User: How does a binder grip a site where aromatic side chains and bare loop backbone lie beside a charged helix? My target is adenosylcobinamide kinase from Bacillaceae, and I have a 70-residue minibinder.

Target: MHVIFGGAFNGKRAFVEKKLAGRHVQWIDAGEELPTTLFLDKEILVITGFETLQQDQLNIWFTHLKKWDAEKEVYVIANEIGRGIVPMEASMRKLRDDVGRFYQQLFAVAESVTRIWYGIPQTIKGDVHNENLH

Starting binder: HLSAEEQLERLRLRGERIVARLEAREEARAAAGIEGEEERELEERDEREADRFQAKLFDEVERVRAEAAQ

Backbone model:
């Protein structure tokens, strides 16, 4: 599993699109799809949209992502929420904390983690070119 | 005659300016009370704009890193 993370507008999607250009990729929005009802018809999956999910949905997604990663090439785009510029309500702080714990679980099992920092890719774990990591 | 590190820092600053501009647009929409579907459409346009700029920066970053690795 390969995780790409960073703040809004940092180019996470563009980075993944460029890396996977010319390949057959299934793009999945976790905010609009259920992992239990998805039909998977590609060998490369890119999943986005975890930042709006509640903890029980995040737990379900984590289970499915691990299963899929055993048989497919899985990419996760992790959008960083709320960097503290505007005061947050308690419910929004809880959502940020829950999603942050989910991202830490992903980082622990990922083959690679790449941070996109204002357009600059930074390898935090492993190599982003996974075809050459065998 | 800039080092690879100095070139990457200049590219990072260009990326930072793009992000700051788009964040300011987002804040201006919130202050103006733009909500619902119009907000989503404008946010998607800003995300596409960000992706176009960052794709160009990725090409330049790759070039700088490739030259440094020769």
């Amino acid at each position: 599993m390969h995780v790409i993370f960073g703040g809004a507008f940092n180019g996470k999607r563009a980075f993944v699109e460029k890396k996977l250009a010319g390949r057959h990729v299934q793009w999945i929005d976790a905010g609009e799809e259920l992992p239990t009802t998805l039909f998977l018809d590609k060998e490369i999956l890119v999943i986005t949209g975890f930042e709006t999910l509640q903890q029980d949905q995040l737990n379900i997604w984590f289970t499915h992502l691990k299963k899929w990663d055993a048989e497919k090439e899985v990419y996760v785009i992790a959008n960083e929420i709320g960097r503290g510029i505007v005061p947050m309500e308690a419910s929004m702080r809880k959502l940020r904390d829950d999603v942050g714990r989910f991202y830490q679980q992903l980082f622990a099992v990922a083959e690679s983690v790449t941070r996109i920092w204002y357009g600059i890719p930074q390898t935090i774990k492993g190599d982003v070119h996974n075809e050459n990591l065998h | 005659h800039l080092s690879a590190e100095e070139q990457l820092e200049r590219l990072r600053l260009r990326g930072e300016r793009i992000v700051a501009r788009l964040e300011a647009r987002e804040e201006a929409r919130a202050a103006a009370g733009i909500e619902g579907e119009e907000e989503r459409e404008l946010e998607e346009r800003d995300e596409r704009e960000a992706d176009r700029f960052q794709a160009k920066l990725f090409d330049e970053v790759e070039r700088v890193r490739a030259e440094a690795a020769q």

Model: It has to cover rings while finding partners for the polar groups it buries. The binder's first helix lies against target F9, W117, Y118 and I120, and its second runs from the target's F9 loop past A14, F15 and K18 to P121. All structures and binding effects here are model predictions, so experiments might disagree.

User: Binder F58 nestles among target G11, A14, F15, I116, G119 and P121. Weaker or stronger with F58→L?

Model: Much weaker, by prediction. No reliable bound arrangement emerges, probably because leucine cannot fill the space the ring occupies.

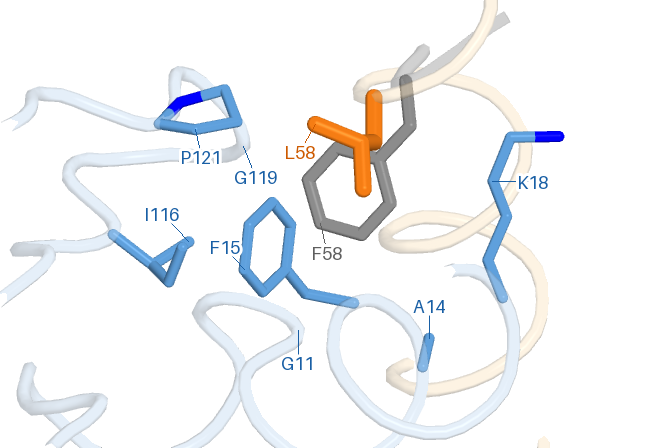
F58→L overlaid on the parent's pose near target G11, F15 and P121, with the old side chain gray, the new orange and target residues blue. In every panel, a dashed line is a polar contact in that particular model; the discussion ignores those that don't recur across predictions.

User: Binder E27 has no lasting target contact, and A55 grazes target A14. Would E27→F with A55→S strengthen binding?

Model: No, it is predicted to weaken. The binder's placement becomes uncertain, and such sparse contacts do not explain why.

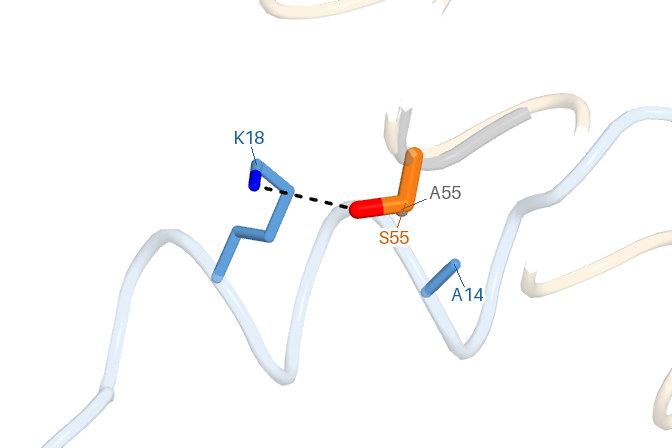
A55→S beside target A14 and K18.

User: Binder V19 rests against target F9 and Y118. Is the V19→I design stronger or weaker than the parent, the best design so far?

Model: Much weaker in the model, with no dependable docking. The space by those rings may be too tight for an extra carbon.

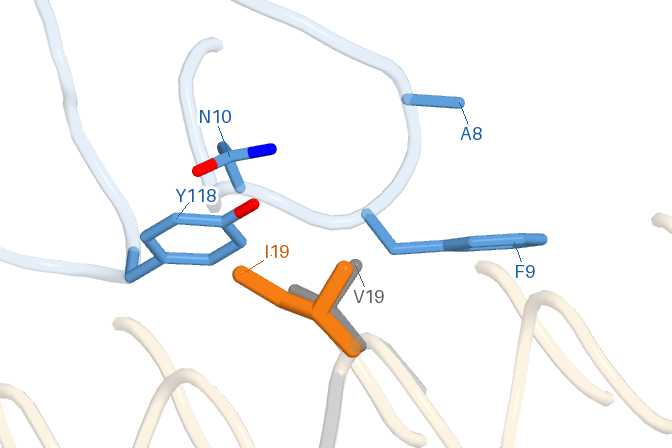
V19→I overlaid on the parent's pose near target F9, N10 and Y118.

User: Binder L8 only brushes target I120, as E62 does target K18. How do L8→F and E62→K affect the bound state?

Model: It is predicted to be greatly destabilised, with no clear pose. Lysine might repel target K18, but the new ring could also be responsible.

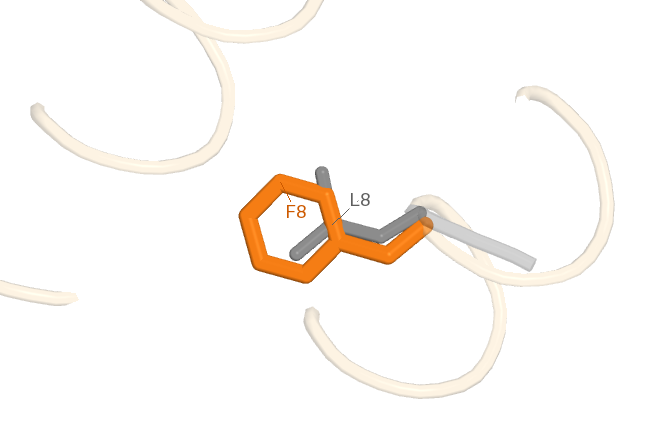
L8→F overlaid on the parent's pose, with no target residue near enough to draw.

User: Binder D59 forms a salt bridge with target K18. Weaker or stronger with D59→T?

Model: Much weaker, as modelled, and the docking is uncertain. Neutral threonine cannot replace the charge pairing, which likely helps position the second helix.

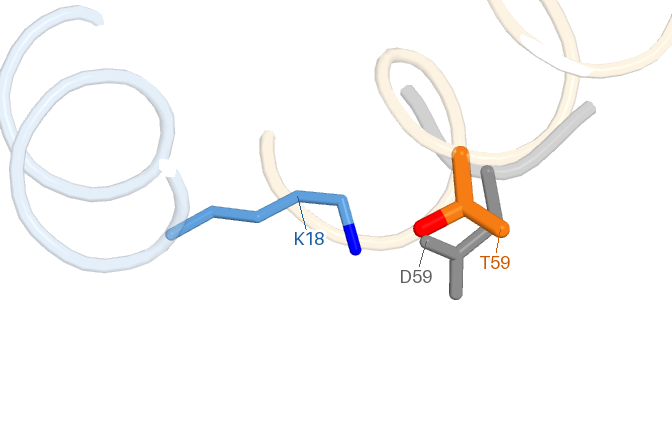
D59→T overlaid on the parent's pose beside target K18.

User: Binder A20, on the first helix, makes no consistent contact. Would A20→R strengthen binding?

Model: Yes, predicted binding gets much stronger. R20 hydrogen-bonds to target Y118, apparently spanning a gap that alanine cannot. This design becomes the parent.

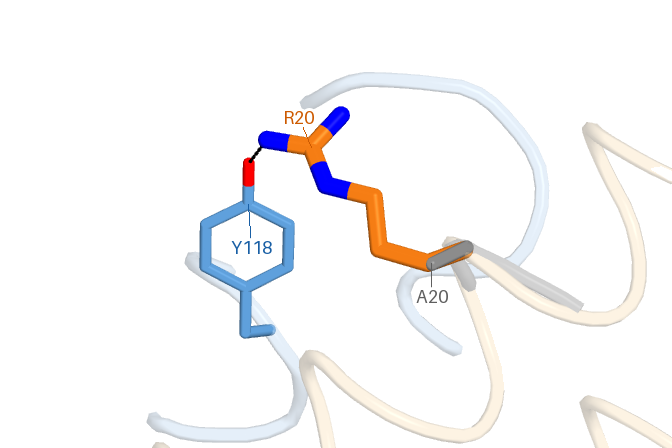
A20→R beside target Y118.

User: Binder Q54 hydrogen-bonds to target F9's backbone and touches target N10 and G11. Is Q54→L, with R20→A removing target Y118's partner, stronger or weaker than the parent?

Model: Much weaker, by prediction. L54 meets target N10, G11 and G119, but both hydrogen bonds vanish. Losing arginine could suffice to explain this, so leucine's own effect is unclear.

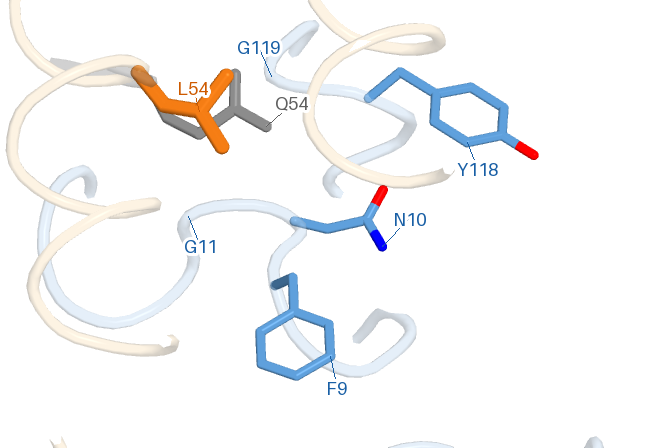
Q54→L among target F9, N10, G11 and G119.

User: Binder D51 and R65 hydrogen-bond to the target backbone at A14 and P121, respectively. What do D51→W and R65→Y do to the bound state?

Model: They sharply destabilise the modelled complex, leaving no trustworthy pose. Bulky rings may suit these polar contacts poorly, though neither swap can be singled out.

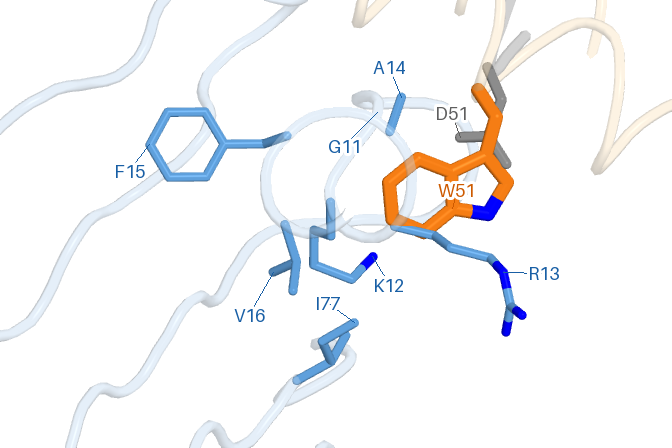
D51→W overlaid on the parent's pose near target R13, A14 and F15.

User: Binder D46 and A50 both lie against target F9. Weaker or stronger with D46→S and A50→F?

Model: Much weaker is the prediction, without a settled placement. Phenylalanine may crowd target F9, or serine may give up useful contact.

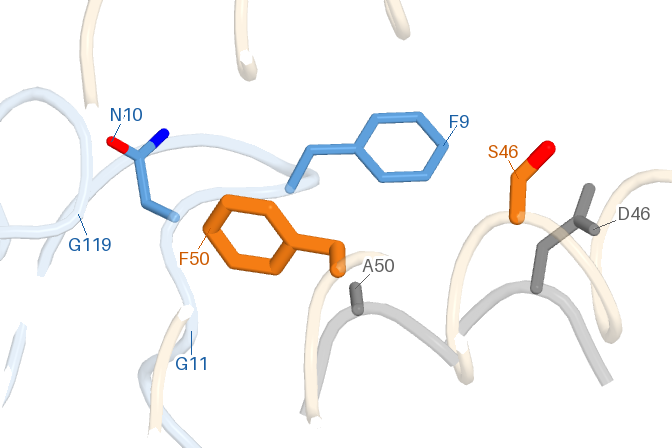
A50→F and D46→S near target F9, N10 and G11.

User: In this parent, binder F58 touches target G11, A14, F15, K18, I116, G119 and P121. Would F58→Y strengthen binding?

Model: No, it is expected to weaken greatly. Y58 keeps only target F15, K18 and P121, suggesting that in these surroundings the hydroxyl keeps the ring from seating fully.

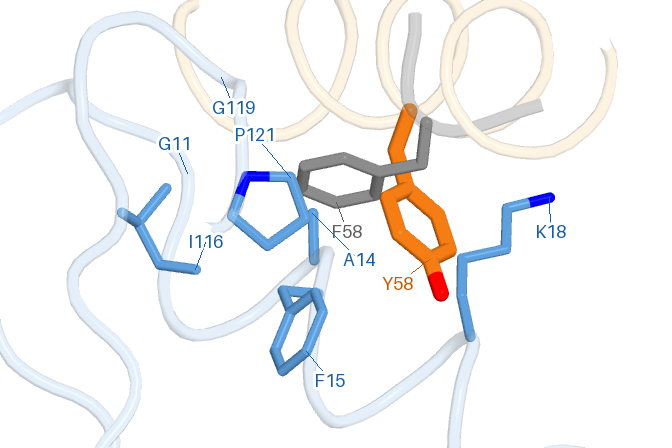
F58→Y among target G11, F15, K18, I116 and P121.

User: Binder G15 skims target Y118, to which R20 hydrogen-bonds. Is G15→N with R20→A stronger or weaker than the parent?

Model: Much weaker, as computed. N15 touches target Y118 and hydrogen-bonds to its backbone, but arginine's bond is gone and binder V19 loses target N10. The new bond apparently cannot compensate.

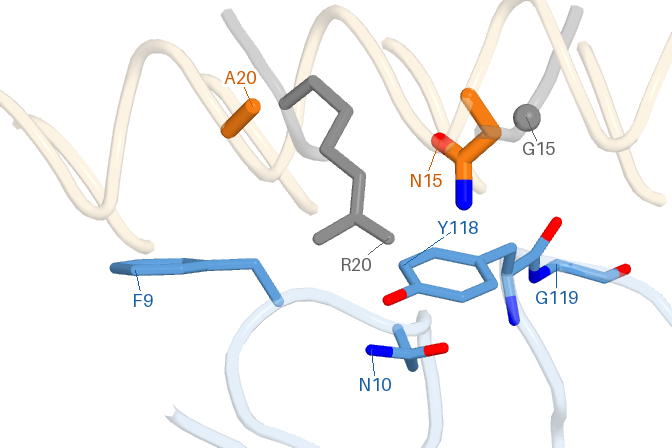
G15→N and R20→A near target N10 and Y118.

User: Binder E23 leans on target F9, and D51 bonds to target A14's backbone. How do E23→R and D51→R affect the bound state?

Model: It is heavily destabilised in the prediction, with no convincing docking. Reversing both charges may create repulsion at a site bearing target K12, R13 and K18.

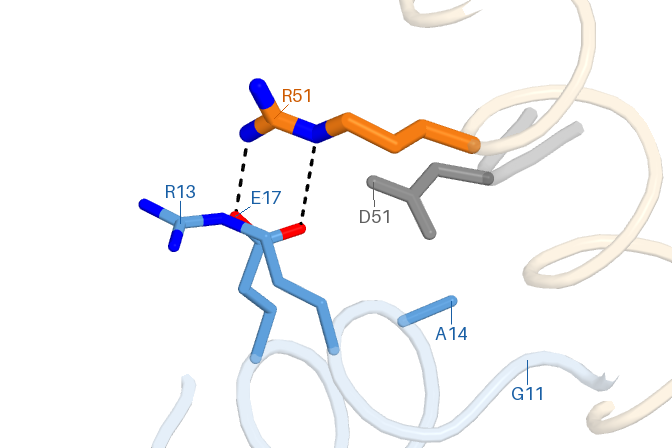
D51→R near target R13, A14 and E17.

User: Binder E16 sits against target Y118. Weaker or stronger with E16→L?

Model: Neither, by prediction, so the parent stays. L16 still touches target Y118, while binder R20 loses its hydrogen bond there. Better nonpolar packing may offset that loss, or the bond may be only part of arginine's value.

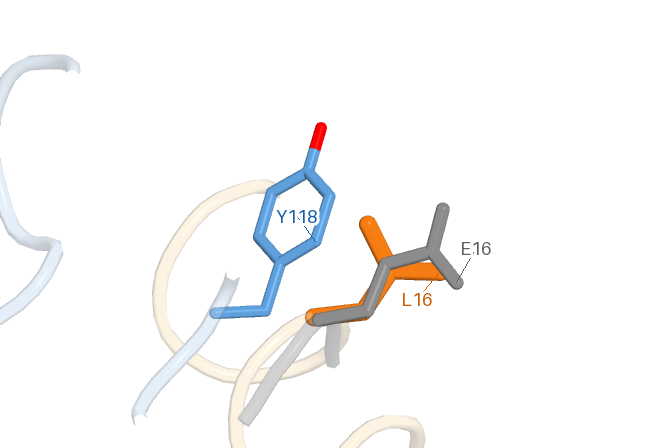
E16→L beside target Y118.

User: Binder Q54 still bonds to target F9's backbone and lies along target N10 and G11. Would Q54→F strengthen binding?

Model: Yes, greatly, in the model. F54 gives up the hydrogen bond but covers target N10, G11, Y118 and G119, and binder D51 gains contact with target R13. A flat ring plausibly suits the backbone that glycines leave exposed. The parent now carries R20 and F54.

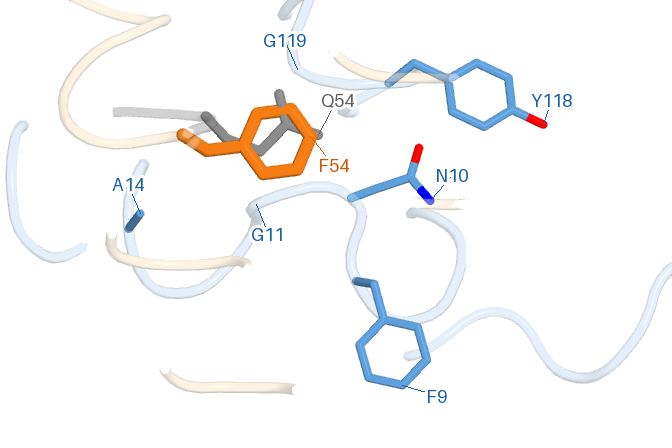
Q54→F among target N10, G11, Y118 and G119.

User: Binder R12 stretches across target W117, Y118 and I120. Is the R12→I design stronger or weaker than the parent?

Model: Predicted to be much weaker. I12 retains only target I120, probably lacking the reach for the rings. Binder E26 gains target F9, but binder V19 loses it, F58 loses target G11, and R65 loses its bond to target P121, suggesting a wider shift.

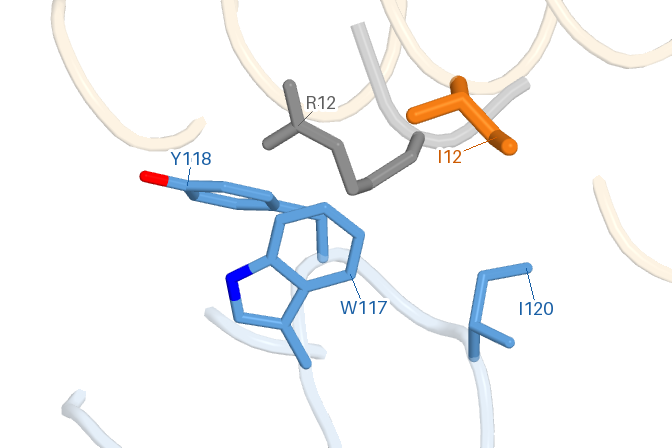
R12→I beside target W117, Y118 and I120.

User: Binder L22 contacts target F9. How does L22→H affect the bound state?

Model: The modelled complex is destabilised. H22 still meets target F9, which gains binder E26 and F54 as neighbours and loses binder E23. Polar histidine may be a poorer cover for that ring.

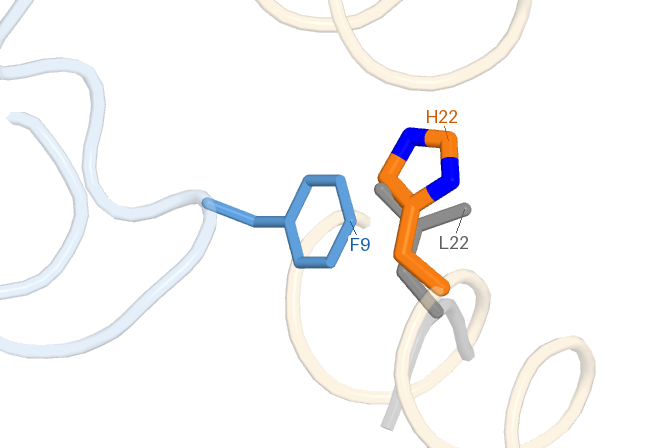
L22→H beside target F9.

User: Binder D51 touches target R13 and bonds to target A14's backbone, while F58 contacts target G11, A14, F15, K18, G119 and P121. Weaker or stronger with D51→N and F58→Y?

Model: Stronger, by prediction, and both swaps join the parent. N51 keeps the backbone bond and adds one to target E17, which aspartate may have repelled. Y58 keeps the ring's contacts, hydrogen-bonds to target G11's backbone and reaches target L133, though binder E23 loses target F9. Since tyrosine alone hurts an earlier parent, its fit may depend on N51, F54 or both.

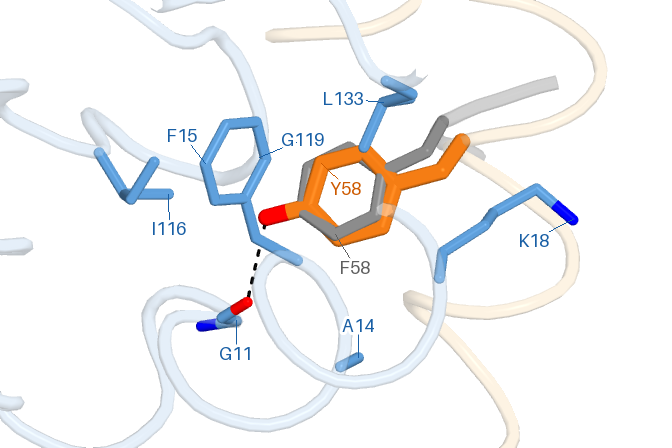
F58→Y among target G11, F15, K18 and L133.

User: Binder R12 spans target W117, Y118 and I120, and F54 covers target N10, G11, Y118 and G119. Would R12→K with F54→R strengthen binding?

Model: No, computed binding weakens sharply, and the pose is unresolved. Losing arginine's flat tip at 12 or the ring at 54 could each spoil the packing.

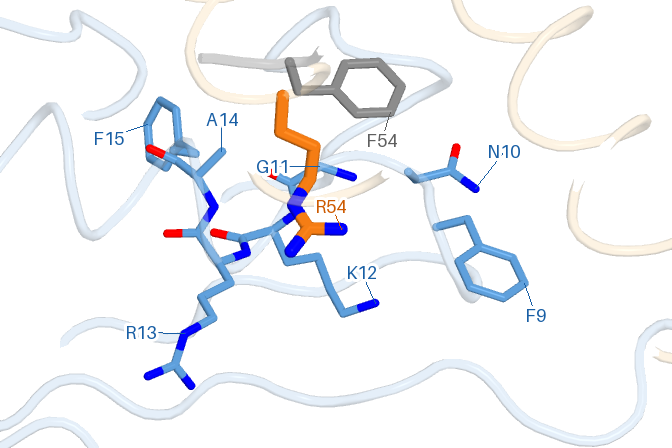
F54→R overlaid on the parent's pose near target N10, G11, K12 and R13.

User: Binder R65 bonds to target P121's backbone and forms a salt bridge with target E131. Is R65→M stronger or weaker than the parent?

Model: Weaker, as modelled. M65 touches target P121 but makes neither polar link, and binder Y58 loses target L133. A new salt bridge from binder E62 to target K18 seems insufficient to compensate.

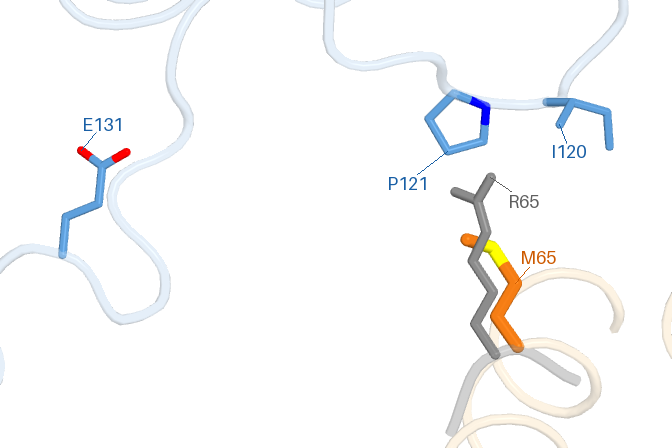
R65→M near target I120, P121 and E131.

User: Which design is best overall?

Model: The one carrying A20→R, D51→N, Q54→F and F58→Y, predicted to bind far more strongly than the start.

Its sequence: HLSAEEQLERLRLRGERIVRRLEAREEARAAAGIEGEEERELEERDEREANRFFAKLYDEVERVRAEAAQ

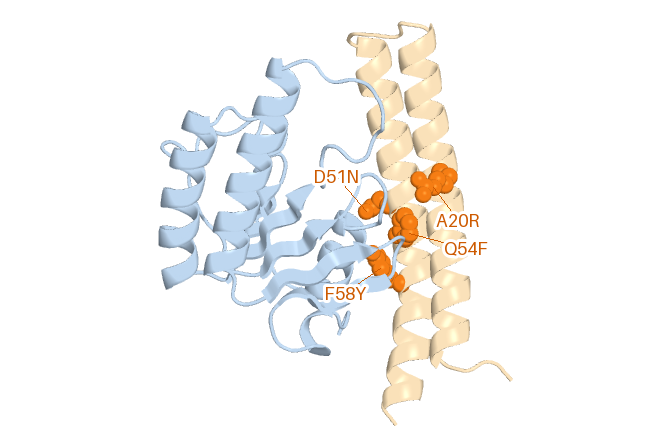
The whole final complex, with the target pale blue, the binder pale orange and side chains changed from the start as orange spheres.

User: What does this target want from a binder?

Model: On the binder's first helix, the predictions favor long arginines, R12 across target W117, Y118 and I120, and R20 reaching target Y118. Target F9 is best served by nonpolar V19 and L22, and perhaps a small residue at binder position 50.

On the second helix, they favor F54 over target G11 and G119, and another ring at 58, with tyrosine favored only in company with N51 and F54. Polar partners flank those rings: N51 for target A14 and E17, acidic D59 for target K18, and R65 for target P121 and E131.

They argue against shrinking binder positions 12 or 58, enlarging 19, making 22 polar, or removing the charge at 59 or 65. Bulky residues at 50 or 51 and added positive charge at 23, 51, 54 or 62 also look unfavorable, though that evidence comes only from paired swaps.